# Designing a minibinder for a DUF1320 protein

The target is a bacterial DUF1320 domain-containing protein.

Target sequence: MAYCTLTEIKDRIPEENLIQLTDDDNRGIVDQGKVDAAILDADEVIDGYLRGRYTLPLSPVPALLNKISIDIAVFNLYSRKLEFEMAEVIKDRHKNALKLLTQIQSGTVTLGTASGETPEPGQYKTNKTSDDKTFDKDTLDKY

Starting binder: SDEEYYRSMVERLEKFASDPENMRNDRKYYLRKFRHYYREARKRGYYDLAREVREMLYRFFGIQ

All structures and rankings here are predictions, and none has been tested by experiment.

## Mutant 1

Problem: How does the swap Y29W, in the binder's second helix, compare with the start?

Solution: It ranks worse and is dropped. Tyr29 rests against the target's Ala37 and Asp41, hydrogen bonding to Asp41 and the Ala37 backbone. With tryptophan, no reliable pose emerges, probably because the larger ring fits poorly and lacks tyrosine's hydroxyl.

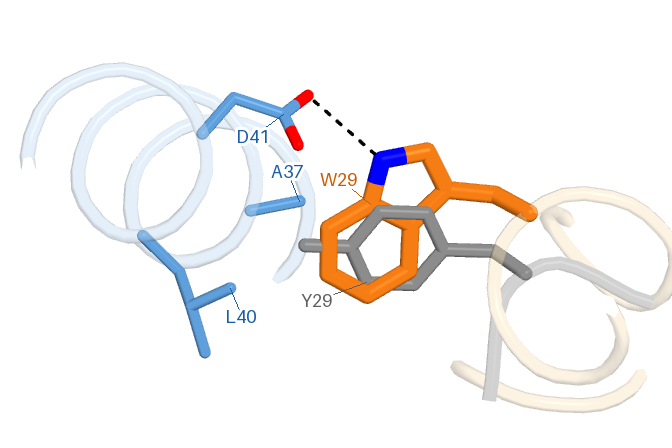
Y29W by the target's Ala37, Leu40 and Asp41, with the old side chain gray, the new one orange and target residues blue. Only one of the repeated predictions is pictured each time, with dashes for its possible hydrogen bonds; the description keeps to bonds found in a majority of the models.

## Mutant 2

Problem: What does the charge reversal E21R do in the second helix?

Solution: It ranks far better and becomes the best design so far. Glu21 forms a salt bridge with the target's Arg27, whereas Arg21 lies against that residue despite their shared charge. Elsewhere, the binder's Arg24 is no longer close to Arg27, and its Tyr6 loses a hydrogen bond to the target's Arg51. Less repulsion at Arg24 may help, but these contacts do not readily explain so large a gain.

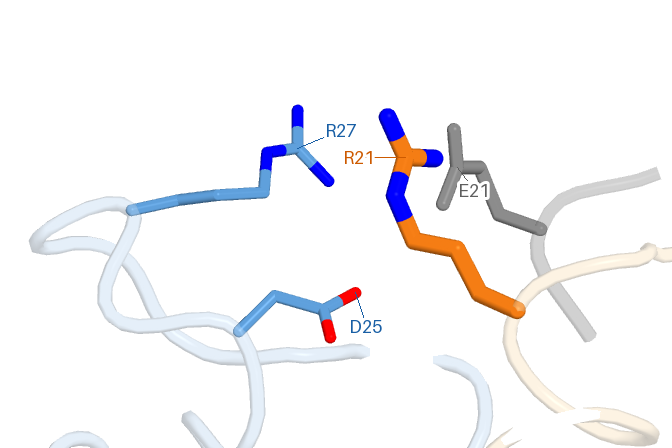
E21R with the target's Asp25 and Arg27.

## Mutant 3

Problem: What follows from H36K, further along the second helix?

Solution: The mutant ranks better, so Lys36 is kept. His36 has no lasting contact with the target, while lysine forms a salt bridge with the target's Glu44. Its longer reach and dependable positive charge plausibly suit this acidic surface.

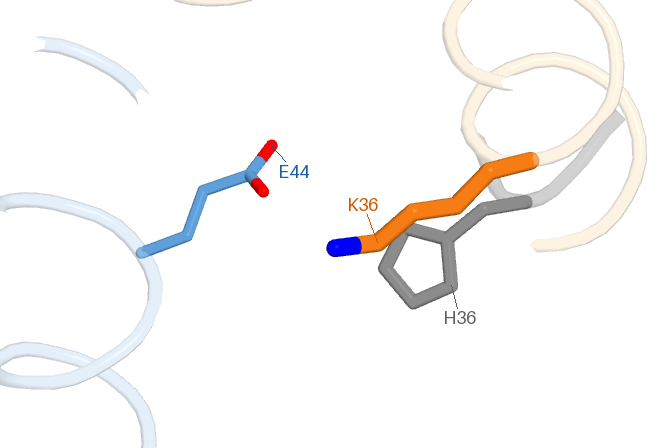
H36K with the target's Glu44.

## Mutant 4

Problem: How does M9R fare in the first helix?

Solution: It ranks far worse and is discarded. Met9 only grazes the target's Glu44; Arg9 leans on the target's Asp43 and pairs with Asp47. However, the binder shifts. Its Tyr5 trades the target's Arg51 for Pro57, and its Leu13 and Phe16 lose their packing against the target's Leu40. That lost hydrophobic contact seems to outweigh the new salt bridge.

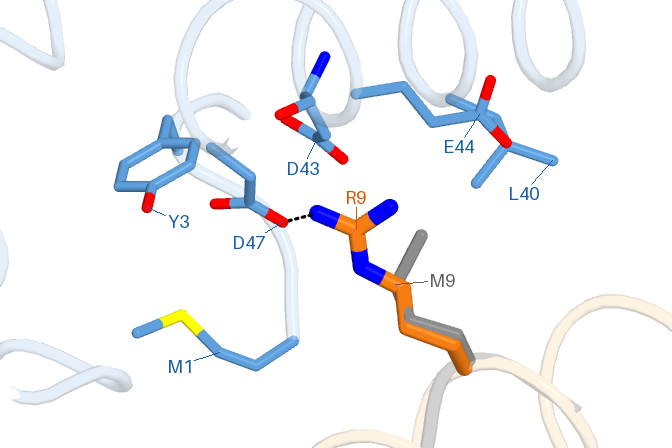
M9R, with the old binder laid onto the new pose, near the target's Leu40, Asp43, Glu44 and Asp47.

## Mutant 5

Problem: What happens with S1N, at the binder's N-terminus?

Solution: The ranking is about the same, and Ser1 stays. Serine makes no consistent target contact, and asparagine merely brushes the target's Leu56. Neither small polar residue appears to contribute much.

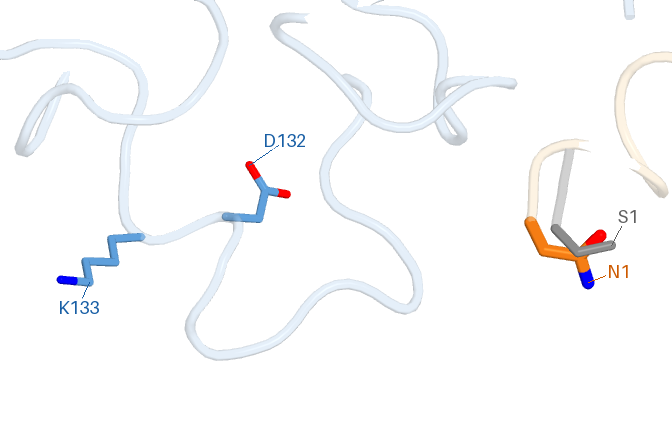
S1N with the target's Asp132 and Lys133.

## Mutant 6

Problem: What is the effect of Y30F, which removes a hydroxyl from the second helix?

Solution: This mutant ranks far worse, so Tyr30 remains. Tyrosine has only a glancing contact with the target's Gly33, yet phenylalanine leaves the binder without a convincing pose. So faint a contact does not explain the drop.

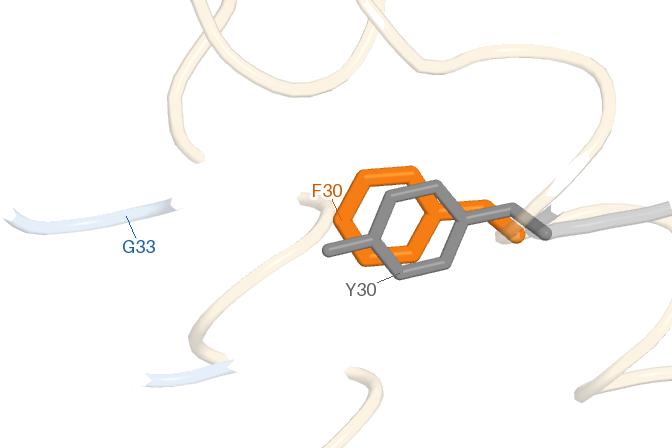
Y30F with the target's Gly33.

## Mutant 7

Problem: How does N25I, in the second helix, compare with the best design so far?

Solution: It ranks worse and is set aside. The binder's Asn25 hydrogen bonds to the target's Asp25. Isoleucine cannot make that bond and only skims the target's Asp25, Asp31 and Lys34, a charged patch that likely offers little to a hydrophobic side chain.

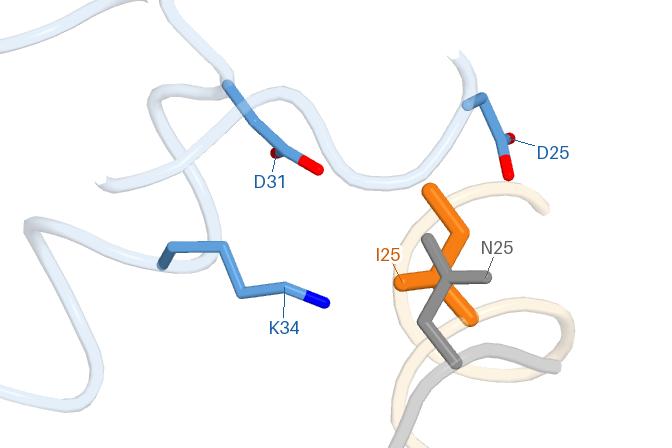
N25I with the target's Asp25, Asp31 and Lys34.

## Mutant 8

Problem: Where does Y6D, in the first helix, leave the design?

Solution: It ranks better, and Asp6 is carried forward. Tyr6 lies against the target's Arg51, whereas aspartate forms a salt bridge with it. The binder's Tyr5 also exchanges packing on Arg51 for the target's Pro57, and the binder's Arg44 now rests on Arg51. Matching that arginine's charge is the likely benefit.

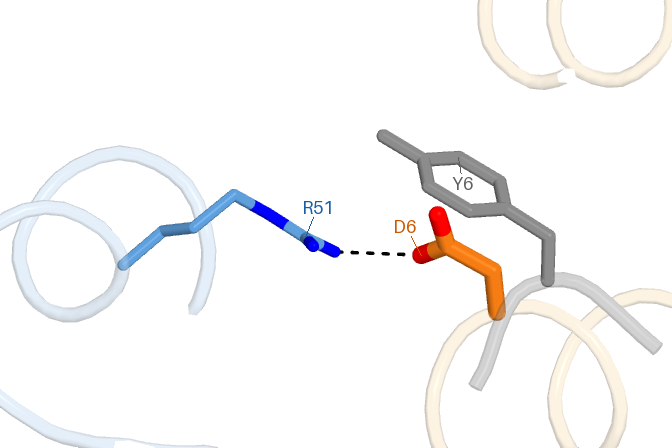
Y6D with the target's Arg51.

## Mutant 9

Problem: What comes of F16M, later in the first helix?

Solution: The swap ranks better and joins the best design so far. Phe16 sits against the target's Asp36 and Leu40; Met16 keeps these contacts and also reaches Ala37. A flexible hydrophobic chain may follow this surface more closely than a rigid ring. The gain comes even though the binder's Asp2 loses its salt bridge to the target's Arg51, and its Arg12 stops packing on the target's Ala2.

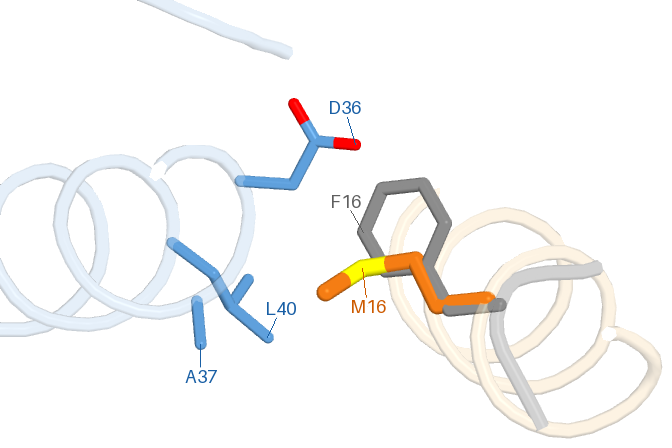
F16M, with the old binder laid onto the new pose, by the target's Asp36, Ala37 and Leu40.

## Mutant 10

Problem: How does the design respond to E40R in the second helix?

Solution: It ranks worse, and Glu40 stays. Glutamate has no persistent target contact, while arginine brings positive charge near the target's Arg51. The binder's Arg12 also loses its hydrogen bond to the backbone of the target's Met1. Repulsion and this loss may outweigh the restored salt bridge from the binder's Asp2 and the packing its Met9 and Leu13 gain on the target's Leu40.

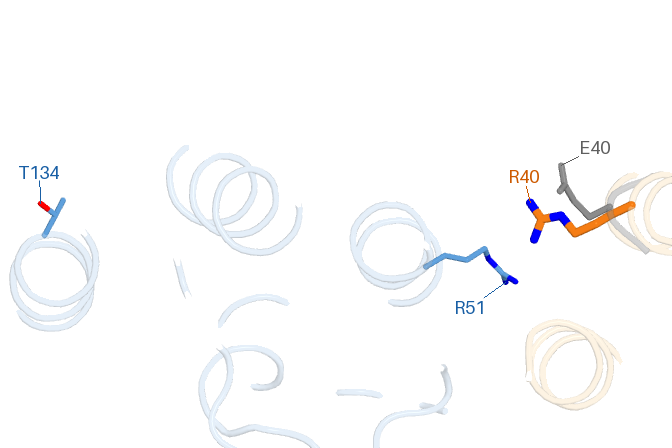
E40R with the target's Arg51 and Thr134.

## Mutant 11

Problem: What about E40V at the same position?

Solution: It ranks about level and is not adopted. Like glutamate, valine makes no regular target contact. The binder's Asp2 regains its bridge to the target's Arg51, while its Tyr5 stops packing on the target's Met1. Negative charge seems dispensable here, suggesting that the trouble with E40R lies in the added arginine.

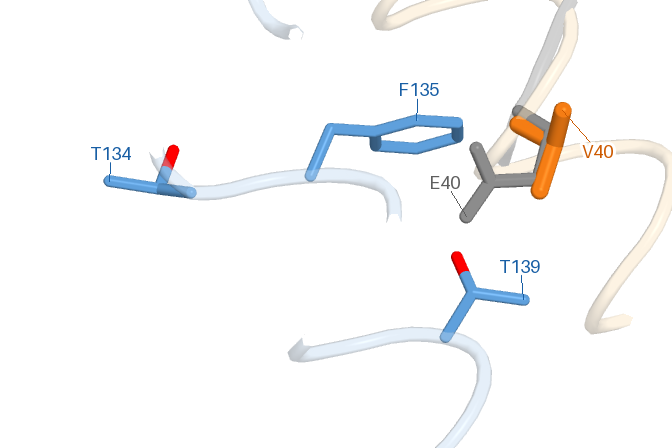
E40V with the target's Thr134, Phe135 and Thr139.

## Mutant 12

Problem: How does R21Q, in the second helix, compare?

Solution: The ranking hardly moves, so Arg21 is retained. By now this arginine forms a salt bridge with the target's Asp25 as well as lying against Arg27. Glutamine instead hydrogen bonds to Arg27, and the binder's Asn25 gains a backbone hydrogen bond with the target's Lys34. Since a neutral residue serves as well, the earlier gain may owe more to removing glutamate than to adding positive charge.

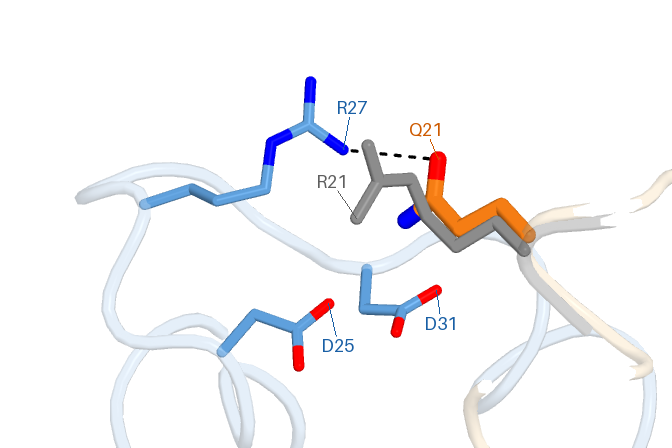
R21Q with the target's Asp25, Arg27 and Asp31.

## Mutant 13

Problem: What results from L13A, which shortens a side chain in the first helix?

Solution: The mutant ranks worse and is dropped. Both leucine and alanine only just reach the target's Leu40. Elsewhere, the binder's Asp26 approaches the target's like-charged Asp24, and its Lys33 packs on the target's Leu40 instead of Glu44. Leucine's bulk may help position the binder's helices, though its own target contact explains little.

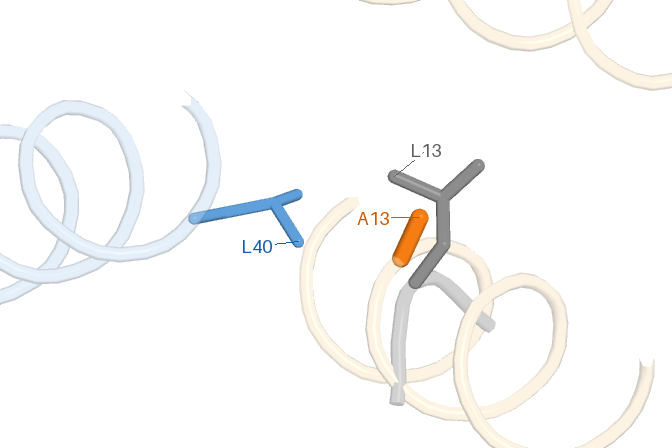
L13A with the target's Leu40.

## Mutant 14

Problem: How does K43I fare, late in the second helix?

Solution: It ranks much the same, and Lys43 remains. Neither side chain stays in touch with the target, which probably explains why exchanging a charged residue for a hydrophobic one matters so little.

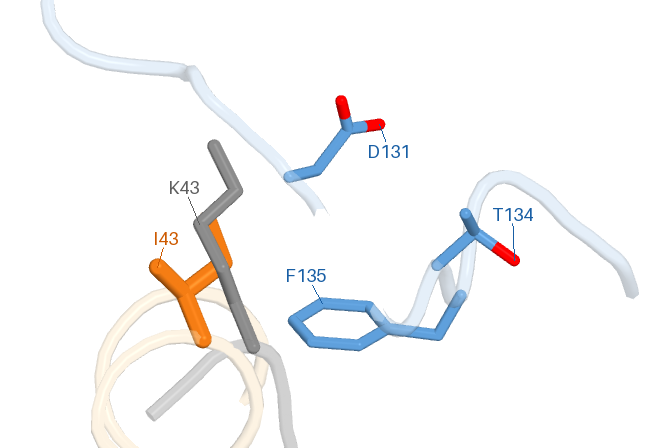
K43I with the target's Asp131, Thr134 and Phe135.

## Mutant 15

Problem: What happens when K36H returns histidine to the second helix?

Solution: The design ranks worse, so lysine stays. Its salt bridge to the target's Glu44 disappears, and histidine finds no stable partner. The binder's Tyr5 also loses packing on the target's Met1. Contacts gained by the binder's Asp2 and Lys33, with the target's Arg51 and Leu40 respectively, apparently do not compensate. This reversal supports the salt bridge as the reason H36K helps.

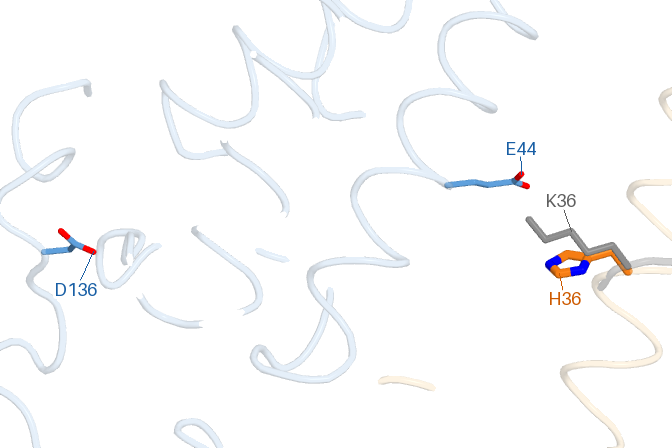
K36H with the target's Glu44 and Asp136.

## Mutant 16

Problem: What does the charge reversal K33E do in the second helix?

Solution: It ranks far worse and is discarded. Lys33 forms salt bridges with the target's Asp41 and Glu44 and rests against the latter. With glutamate, no dependable pose is found, most likely because attraction to these acids turns into repulsion.

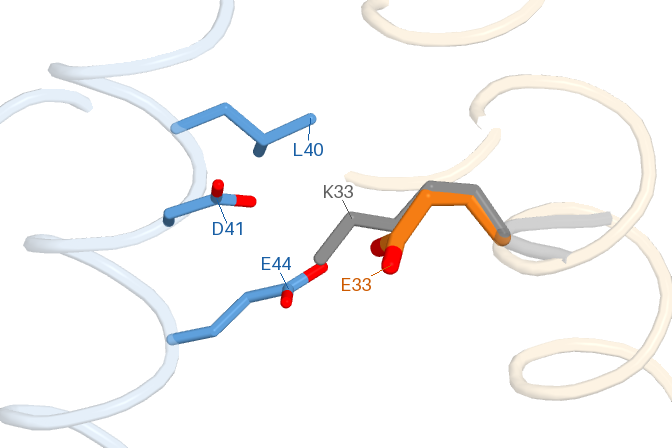
K33E, laid onto the earlier design's pose, with the target's Leu40, Asp41 and Glu44.

## Mutant 17

Problem: How does K36R, in the second helix, compare with the best design so far?

Solution: The two rank about equally, and Lys36 is kept. Arginine preserves the salt bridge with the target's Glu44, so either long, positive side chain appears to serve.

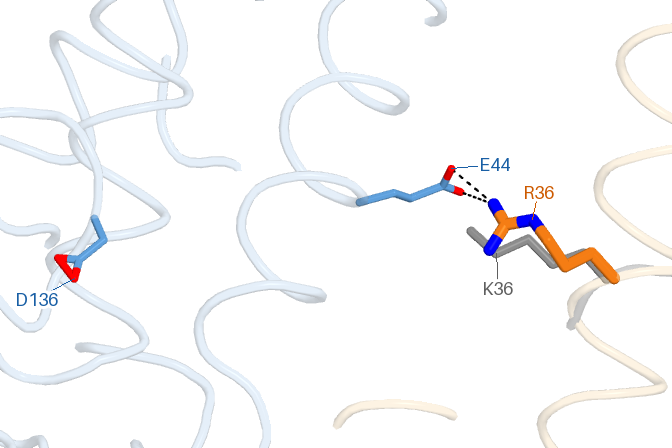
K36R with the target's Glu44 and Asp136.

## What this target wants from a binder

The best design overall carries Y6D, F16M, E21R and H36K. It ranks far better than the start, and its interface is predicted with confidence.

Final binder: SDEEYDRSMVERLEKMASDPRNMRNDRKYYLRKFRKYYREARKRGYYDLAREVREMLYRFFGIQ

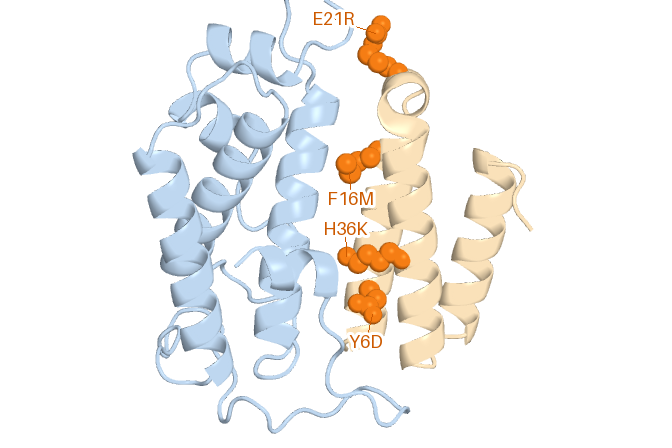
The final complex, with the target pale blue, the binder pale orange and side chains that differ from the start as orange spheres.

The predictions favor positive side chains facing the target's acidic helix: Lys33 toward its Asp41 and Glu44, and lysine or arginine at binder position 36 toward Glu44. The target's Arg51 is better served by aspartate than tyrosine at binder position 6. Around the target's Ala37 and Leu40, the models favor flexible, hydrophobic Met16, with Tyr29 hydrogen bonding nearby.

At the target's Asp25 and Arg27 loop, they favor the binder's polar Asn25, with arginine or glutamine at position 21. The binder's Met9, Leu13 and Tyr30 are worth keeping despite their light contacts. Its Tyr5, Arg12, Asp26 and Tyr37 also hold the modelled interface through hydrogen bonds or salt bridges, though no swap tests them. Binder positions 1 and 43 tolerate the swaps tried, as position 40 does valine.

The predictions argue against glutamate at binder positions 21 and 33, arginine at 9 and 40, isoleucine at 25, and tryptophan at 29. They also suggest that a new salt bridge is a poor trade if it pulls the binder's hydrophobic residues off the target's Leu40.